The target is a HAD domain-containing protein from Chitinibacteraceae.

Target sequence: MFAKPKSEARMPRKTSKRQVLYLDYDQVLHGTDVVLTSHGPAATQSGVALFEHAEMLDQLLRPYPAVEIVLSTSWVPHLGFEAAVRALPVEALRRRVTGSTFEPQLDDARAFLALLRGQQVLLHVKRYGIQSWLAIDDRSEGFEGCRQRLVHCQQSVGLGAADVQAQLEKRLQAEFGGS

Starting minibinder sequence: MIRLHTEEELENMTLEEVIKKYFEKGKELGISYEFIVEQLRRFLKDHPDDYTFEELEKALEKYQ

Predicted complex (target, then binder):
Amino acid sequence: MFAKPKSEARMPRKTSKRQVLYLDYDQVLHGTDVVLTSHGPAATQSGVALFEHAEMLDQLLRPYPAVEIVLSTSWVPHLGFEAAVRALPVEALRRRVTGSTFEPQLDDARAFLALLRGQQVLLHVKRYGIQSWLAIDDRSEGFEGCRQRLVHCQQSVGLGAADVQAQLEKRLQAEFGGS
Amino acid sequence: MIRLHTEEELENMTLEEVIKKYFEKGKELGISYEFIVEQLRRFLKDHPDDYTFEELEKALEKYQ
Repeated sequence: MFAKPKSEARMPRKTSKRQVLYLDYDQVLHGTDVVLTSHGPAATQSGVALFEHAEMLDQLLRPYPAVEIVLSTSWVPHLGFEAAVRALPVEALRRRVTGSTFEPQLDDARAFLALLRGQQVLLHVKRYGIQSWLAIDDRSEGFEGCRQRLVHCQQSVGLGAADVQAQLEKRLQAEFGGS
Repeated sequence: MIRLHTEEELENMTLEEVIKKYFEKGKELGISYEFIVEQLRRFLKDHPDDYTFEELEKALEKYQ
């Protein structure tokens, strides 16, 4: 049962003017998965530096100062929100982060991890009434009803692929360029 | 994706051996049961010819 919705108040409590980019890490900001070690996540693919594409993302986001980042990465439920934010090497990206799709005070971890990636994103979208958003991810399952919102990265390459960068630039302009 | 083990570490293991390694790593790193089980499910999804989810579910009854 939804408690006390403020649908009569036109303050944006149920719908929001927020502009949100749902951001994955692995296979997006670097072209590798990671394995957990006692020293934190380490790339599984030799020769790949973690977060090697973070500067590229920051550059592409510069025209859109109002766009916030909501983390849509397994780093959050596994390492915690603060650790996931701290892992981003670009301060401007860290300053954009306002939350994550996994919210331990609201989500049961087992139920959340059972969701498809698109379902995890759409849970946050619905919870906060997000109207203007994109997702960047290598996992496409759960986005079937909103494929136009997904900038789909190829594994092993992530944002390093020129066609994905061009697509992202186009999608950012189309979704956020009227601000 | 976050993984607990590389493919090379798990090569030629039985499901029982894989589960044991995952739970040993989880204990070492303080990882919850739920995350370990999710990681095992993802591993099986990547190896559909080697293991079944039915086998996993049965083996996991020992770890509850």

All structures and binding effects described here are computed predictions, and none has been measured.

What happens when the first round changes the binder's histidine 5 to arginine? His5 lies in the N-terminal loop and only grazes the target's Val35. The variant is predicted to bind much more weakly than the starting design, which remains the current lead. No reliable bound structure emerges, and so slight an original contact does not explain the loss.

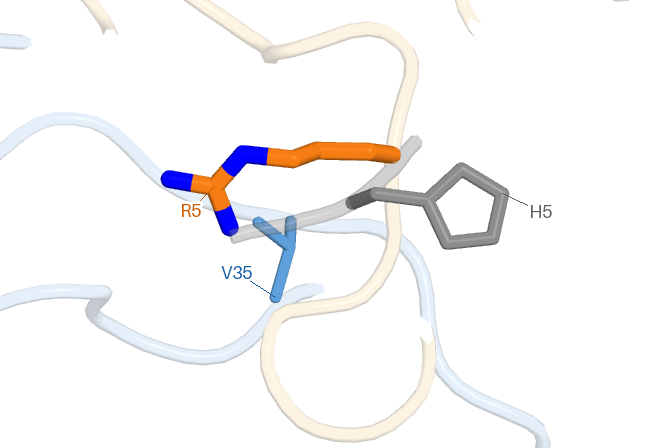
Histidine 5 to arginine beside the target's Val35, with the old side chain gray, the new one orange and target residues blue. These views use one predicted model apiece and draw its polar contacts as dashes; the text follows the consensus of the predictions, so the two can differ.

How does the binder respond to changing isoleucine 2 to valine, leucine 4 to alanine and phenylalanine 35 to leucine? Ile2 nestles among the target's Val34, Leu36, Trp75 and His78, and its backbone hydrogen-bonds to Asp26. Leu4 rests on the target's Leu36, and Phe35, in the binder's second helix, on His78. Predicted binding is weaker, and the position on the target becomes uncertain. Each substitution shrinks a nonpolar side chain, so lost packing is plausible, though none can be singled out.

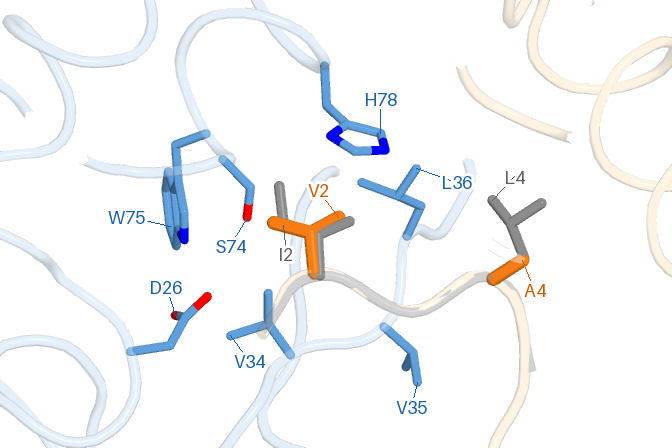
Isoleucine 2 to valine and leucine 4 to alanine, with the target's Val34, Leu36, Trp75 and His78.

What does changing arginine 3 to glutamine do? Arg3 forms a salt bridge with the target's Asp33, while its backbone pairs with Val34 and Leu36 in a target strand. The calculation disfavors the substitution and finds no dependable placement. Glutamine can still make backbone hydrogen bonds but has no charge, so the missing salt bridge is the likely cost.

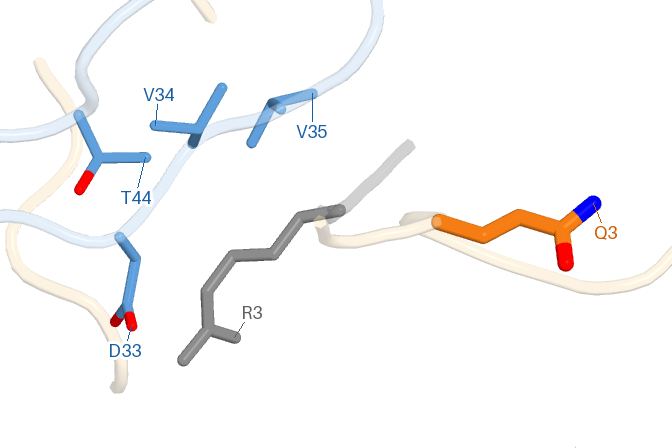
Arginine 3 to glutamine near the target's Asp33, Val34 and Val35.

What follows from changing glutamine 39 to aspartate? Gln39, in the second helix, brushes the target's His78. This design is predicted to bind more tightly and becomes the current lead. Asp39 hydrogen-bonds to His78, and the binder's Phe35 gains contact with the target's Phe102. A carboxylate is a good acceptor for a histidine ring's NH, which probably turns a glancing contact into a specific one.

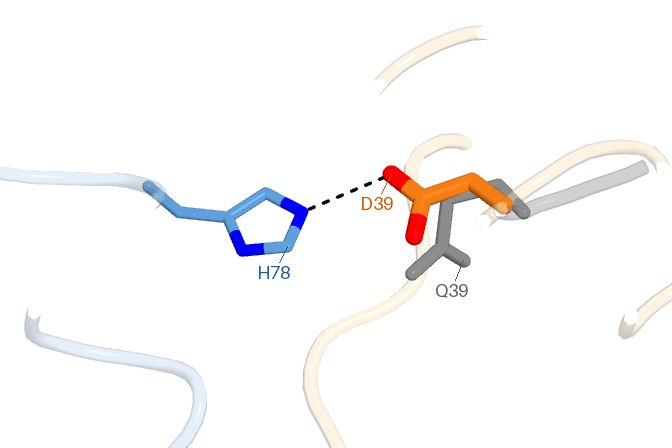
Glutamine 39 to aspartate beside the target's His78.

With Asp39 in place, what comes of changing methionine 1 to glutamate, isoleucine 2 to alanine and arginine 3 to isoleucine? Met1 makes backbone hydrogen bonds to the target's Asp26, Asp33 and Val34 and lies against Arg139. Ile2 sits in its largely nonpolar cluster, with backbone bonds to the target's Asp26 and Ser74, and Arg3 holds the salt bridge. Predicted binding is far weaker, with no trustworthy complex. Lost packing, the lost salt bridge and a new negative charge near the target's aspartates could all contribute.

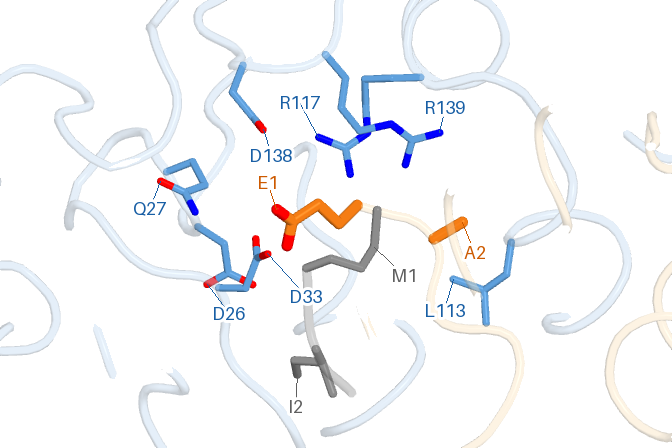
Methionine 1 to glutamate and isoleucine 2 to alanine, with target residues including Asp26, Asp33 and Arg139.

How does a round fare that changes leucine 4 to serine, glutamate 28 to leucine and phenylalanine 35 to isoleucine? Leu4 leans on the target's Leu36, and Glu28, in the first helix, skims Ser38. Phe35 now meets the target's Pro77, Phe102, Ala109 and Leu113. The calculation favors the combination, and all three substitutions join Asp39 in the current lead. Ser4 lightly touches the target's Val35 and Leu36, Leu28 has no lasting contact, and Ile35 settles against Pro77, His78 and Leu113. Isoleucine may fit that patch better, but its share cannot be separated from the others.

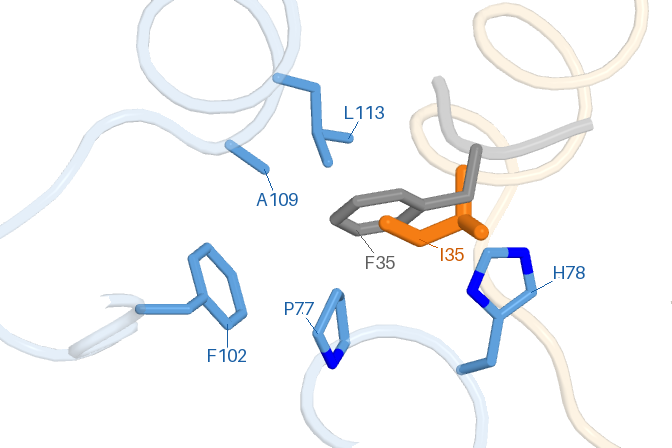
Phenylalanine 35 to isoleucine among the target's Pro77, His78, Phe102, Ala109 and Leu113.

What does histidine 5 to arginine do in this new background? His5 still has only a faint contact with the target's Val35. The variant is again predicted to bind much more weakly and cannot be placed reliably. The repeat suggests that the effect does not depend on the substitutions adopted in between.

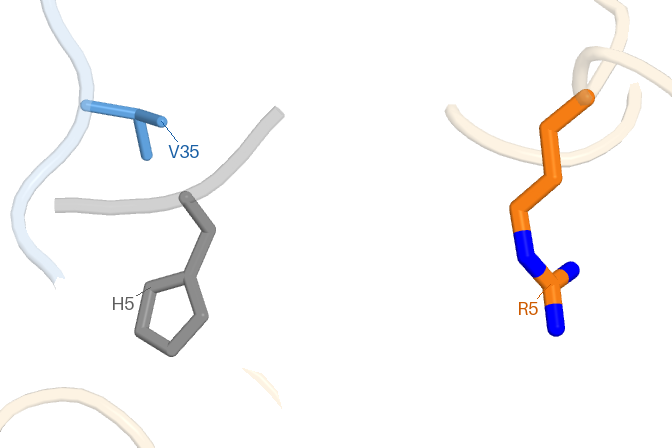
Histidine 5 to arginine near the target's Val35, overlaid on the earlier design's pose.

What is the effect of changing threonine 6 to glutamine, lysine 25 to isoleucine and isoleucine 31 to arginine? The loop residue Thr6 rests on the target's Val35, and Lys25, in the first helix, hydrogen-bonds to the backbone of Leu36. Ile31, between the helices, just reaches the target's Leu36 and His78. The set is strongly disfavored by the calculation, and its binding geometry is unresolved. Isoleucine cannot replace lysine's side-chain hydrogen bond, though either of the other substitutions might also be responsible.

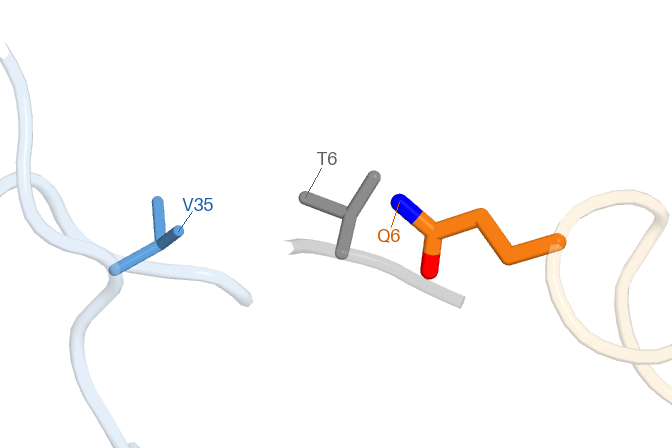
Threonine 6 to glutamine beside the target's Val35, overlaid on the earlier design's pose.

How does the calculation treat methionine 1 to phenylalanine? Met1's backbone bonds to the target's Asp26, Asp33 and Val34. Predicted binding is much weaker, and no convincing arrangement is found. Phenylalanine has the same backbone groups, so the explanation may be that a different side chain disturbs how the chain's tip seats.

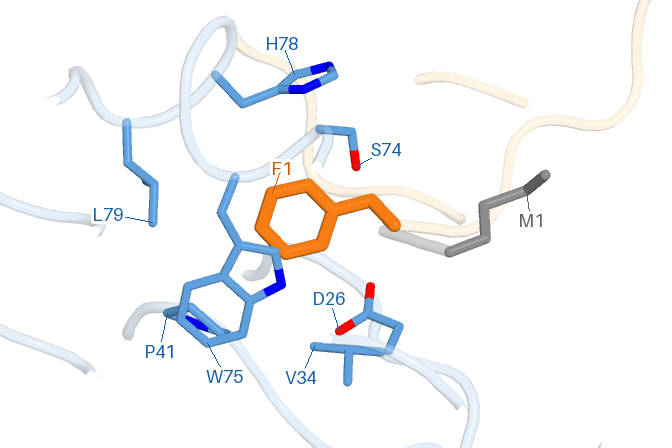
Methionine 1 to phenylalanine, with target residues including Asp26, Val34, Trp75 and His78.

What about isoleucine 2 to lysine? Ile2 is surrounded by the target's Val34, Leu36, Trp75 and His78. This variant is predicted to bind far more weakly, with no well-defined position. The site probably needs isoleucine's nonpolar shape, and a charged amine would be costly to shield from water there.

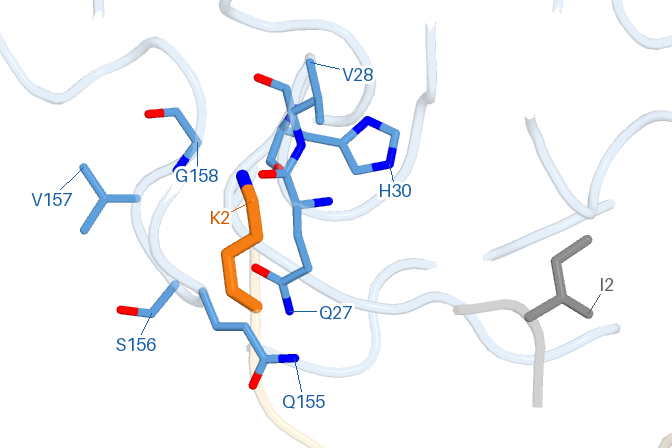
Isoleucine 2 to lysine, overlaid on the earlier design's pose, with target residues including Gln27, Val28 and His30.

Where does changing methionine 1 to phenylalanine, arginine 3 to proline and glutamate 38 to proline lead? Met1 and Arg3 pair with the target's strand, Arg3 also bridges to Asp33, and Glu38, in the second helix, lies against the target's Leu113. The calculation strongly disfavors the result and cannot settle on a complex. Phe1 was already costly alone. Proline also lacks a backbone NH, which could disrupt strand pairing at position 3 and the helix at position 38.

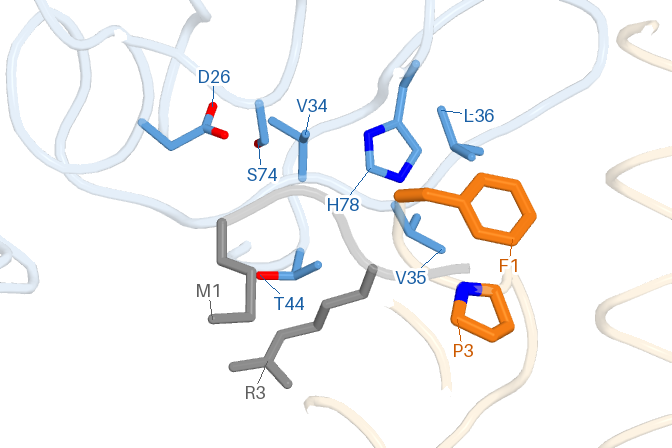
Methionine 1 to phenylalanine and arginine 3 to proline, overlaid on the earlier design's pose, near the target's Asp26, Val34 and Leu36.

What happens on changing isoleucine 35 to arginine? The binder's Ile35 sits against the target's Pro77, His78 and Leu113. Predicted binding is far weaker, and the bound geometry is uncertain. A long, charged side chain is probably a poor match for this mostly nonpolar patch.

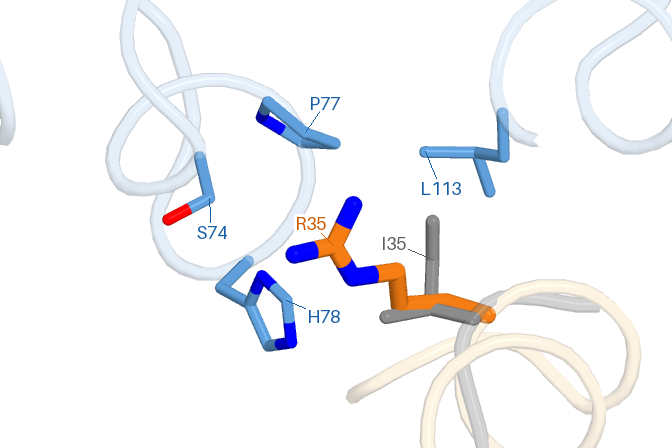
Isoleucine 35 to arginine by the target's Pro77, His78 and Leu113, overlaid on the earlier design's pose.

Does changing glutamate 9 to phenylalanine matter? Glu9 is a loop residue with no persistent target contact. The variant is predicted to bind much more weakly and yields no reliable complex. The contacts offer no explanation, though an effect on the binder's own loop shape is possible.

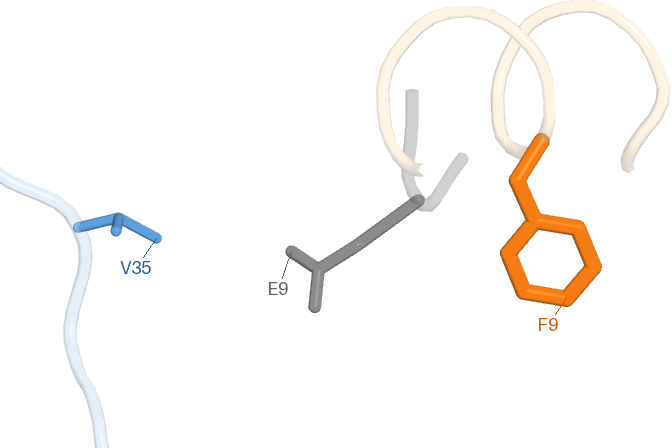
Glutamate 9 to phenylalanine with the target's Val35, overlaid on the earlier design's pose.

How does histidine 5 to aspartate compare? His5 only grazes the target's Val35. This substitution is also strongly disfavored by the calculation, leaving the placement in doubt. Both charges now give the same result, so simple repulsion is an unlikely cause. Histidine may instead help shape the loop.

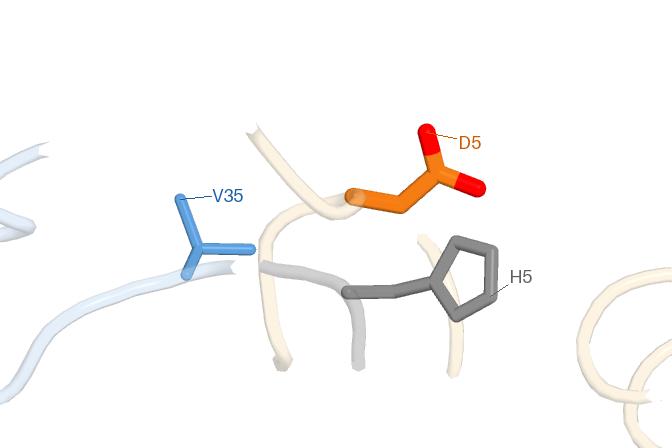
Histidine 5 to aspartate near the target's Val35, overlaid on the earlier design's pose.

What results from changing isoleucine 2 to tyrosine, arginine 3 to tyrosine and histidine 5 to tryptophan? The original residues supply, respectively, packing around the target's Trp75, the salt bridge to Asp33 and a light touch on Val35. Predicted binding is much weaker, without a credible bound structure. Large rings may crowd the loop, and the salt bridge cannot form, but the separate effects are unknown.

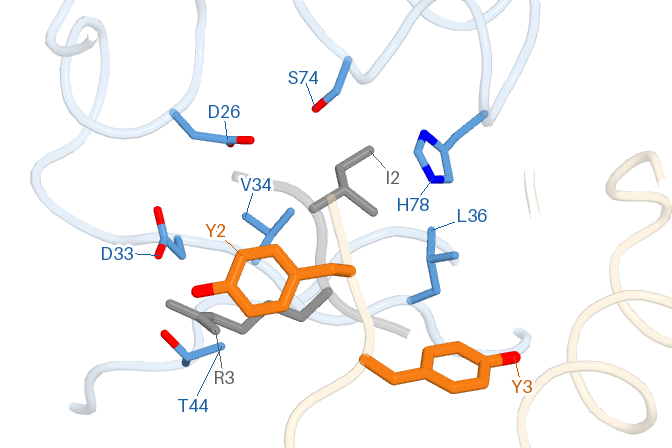
Isoleucine 2 and arginine 3 to tyrosine, overlaid on the earlier design's pose, near the target's Asp33, Val34, Leu36 and His78.

What does methionine 1 to leucine do? Met1 holds the target's Asp26, Asp33 and Val34 through its backbone. The design is predicted to bind far more weakly and has no dependable placement. Leucine, like phenylalanine, is nonpolar, so that property alone seems insufficient. Methionine's slender, flexible shape may be what counts, although the backbone contacts do not establish this.

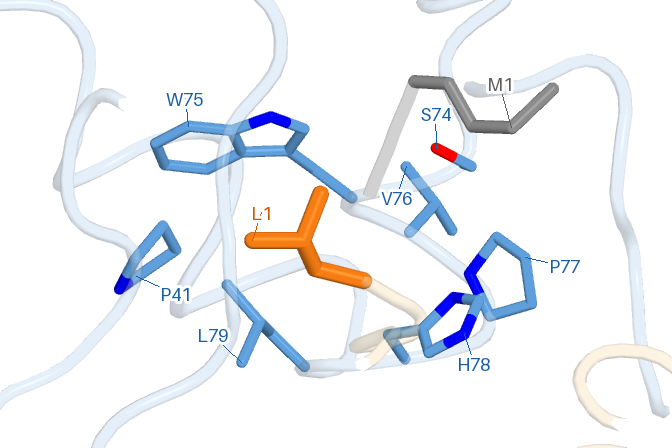
Methionine 1 to leucine, overlaid on the earlier design's pose, with target residues including Ser74, Trp75 and His78.

How does the binder fare on changing arginine 3 to tyrosine, arginine 41 to serine and arginine 42 to aspartate? Arg3 pairs with the target's Asp33, while Arg41 and Arg42, in the second helix, sit near the like charges of the target's Arg110 and Arg139. The calculation strongly disfavors the combination and cannot position it reliably. Any relief of repulsion may be outweighed by losing the salt bridge, since every replacement of Arg3 has come with weaker predicted binding.

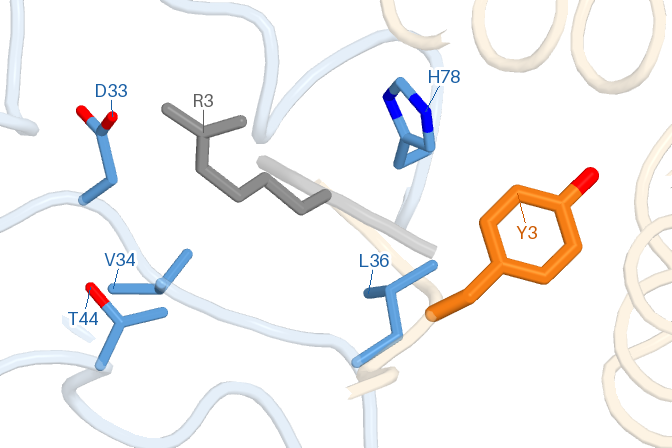
Arginine 3 to tyrosine near the target's Asp33, Val34 and Leu36, overlaid on the earlier design's pose.

What comes of changing glutamate 38 to aspartate? The binder's Glu38 rests against the target's Leu113. Predicted binding is stronger, and this variant becomes the current lead. Asp38 keeps the Leu113 contact, while Met1 gains packing against the target's Asp33 and Ile2 loses its backbone bond to Ser74. The shorter side chain may let the binder seat slightly differently, but the contacts give no clear reason for the gain.

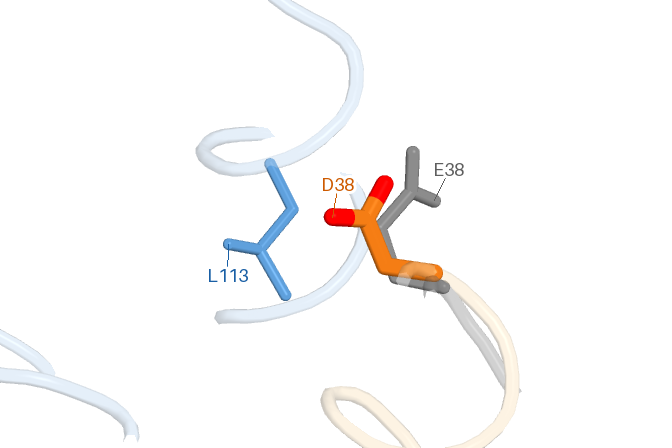
Glutamate 38 to aspartate beside the target's Leu113.

That design is the best overall. It is predicted to bind much more tightly than the start, through a confidently modelled interface. It carries leucine 4 to serine, glutamate 28 to leucine, phenylalanine 35 to isoleucine, glutamate 38 to aspartate and glutamine 39 to aspartate.

Final sequence: MIRSHTEEELENMTLEEVIKKYFEKGKLLGISYEIIVDDLRRFLKDHPDDYTFEELEKALEKYQ

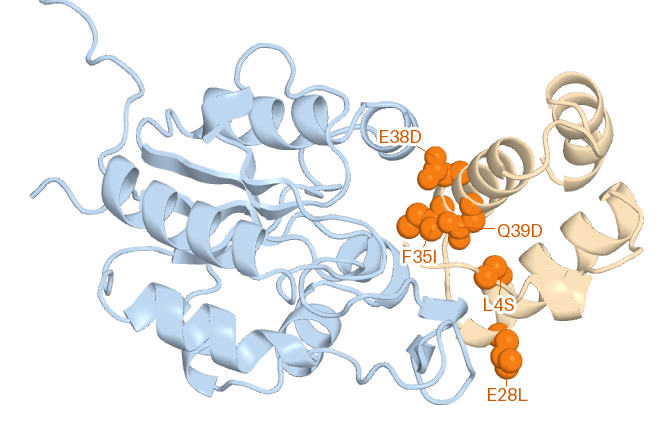
The final complex, with the target pale blue, the binder pale orange and side chains that differ from the start as orange spheres.

Against this target, the predictions favor an N-terminal loop that pairs its backbone with the target's strand at Val34 and Leu36. That loop does best with flexible methionine at position 1, nonpolar isoleucine at position 2 among the target's Val34, Leu36, Trp75 and His78, and positively charged arginine at position 3 opposite Asp33. The binder's Thr6, Lys25 and Leu29 also contact the strand, though none was tested alone.

In the second helix, the predictions favor a nonpolar residue such as isoleucine at position 35 against the target's Pro77, His78 and Leu113, a short aspartate at position 38 beside Leu113, and an aspartate at position 39 to hydrogen-bond with His78. They disfavor positive charge at binder positions 2 and 35, losing the arginine at position 3, and replacing Met1 even with leucine. His5 and Glu9 also appear best kept, although they make little or no contact with the target.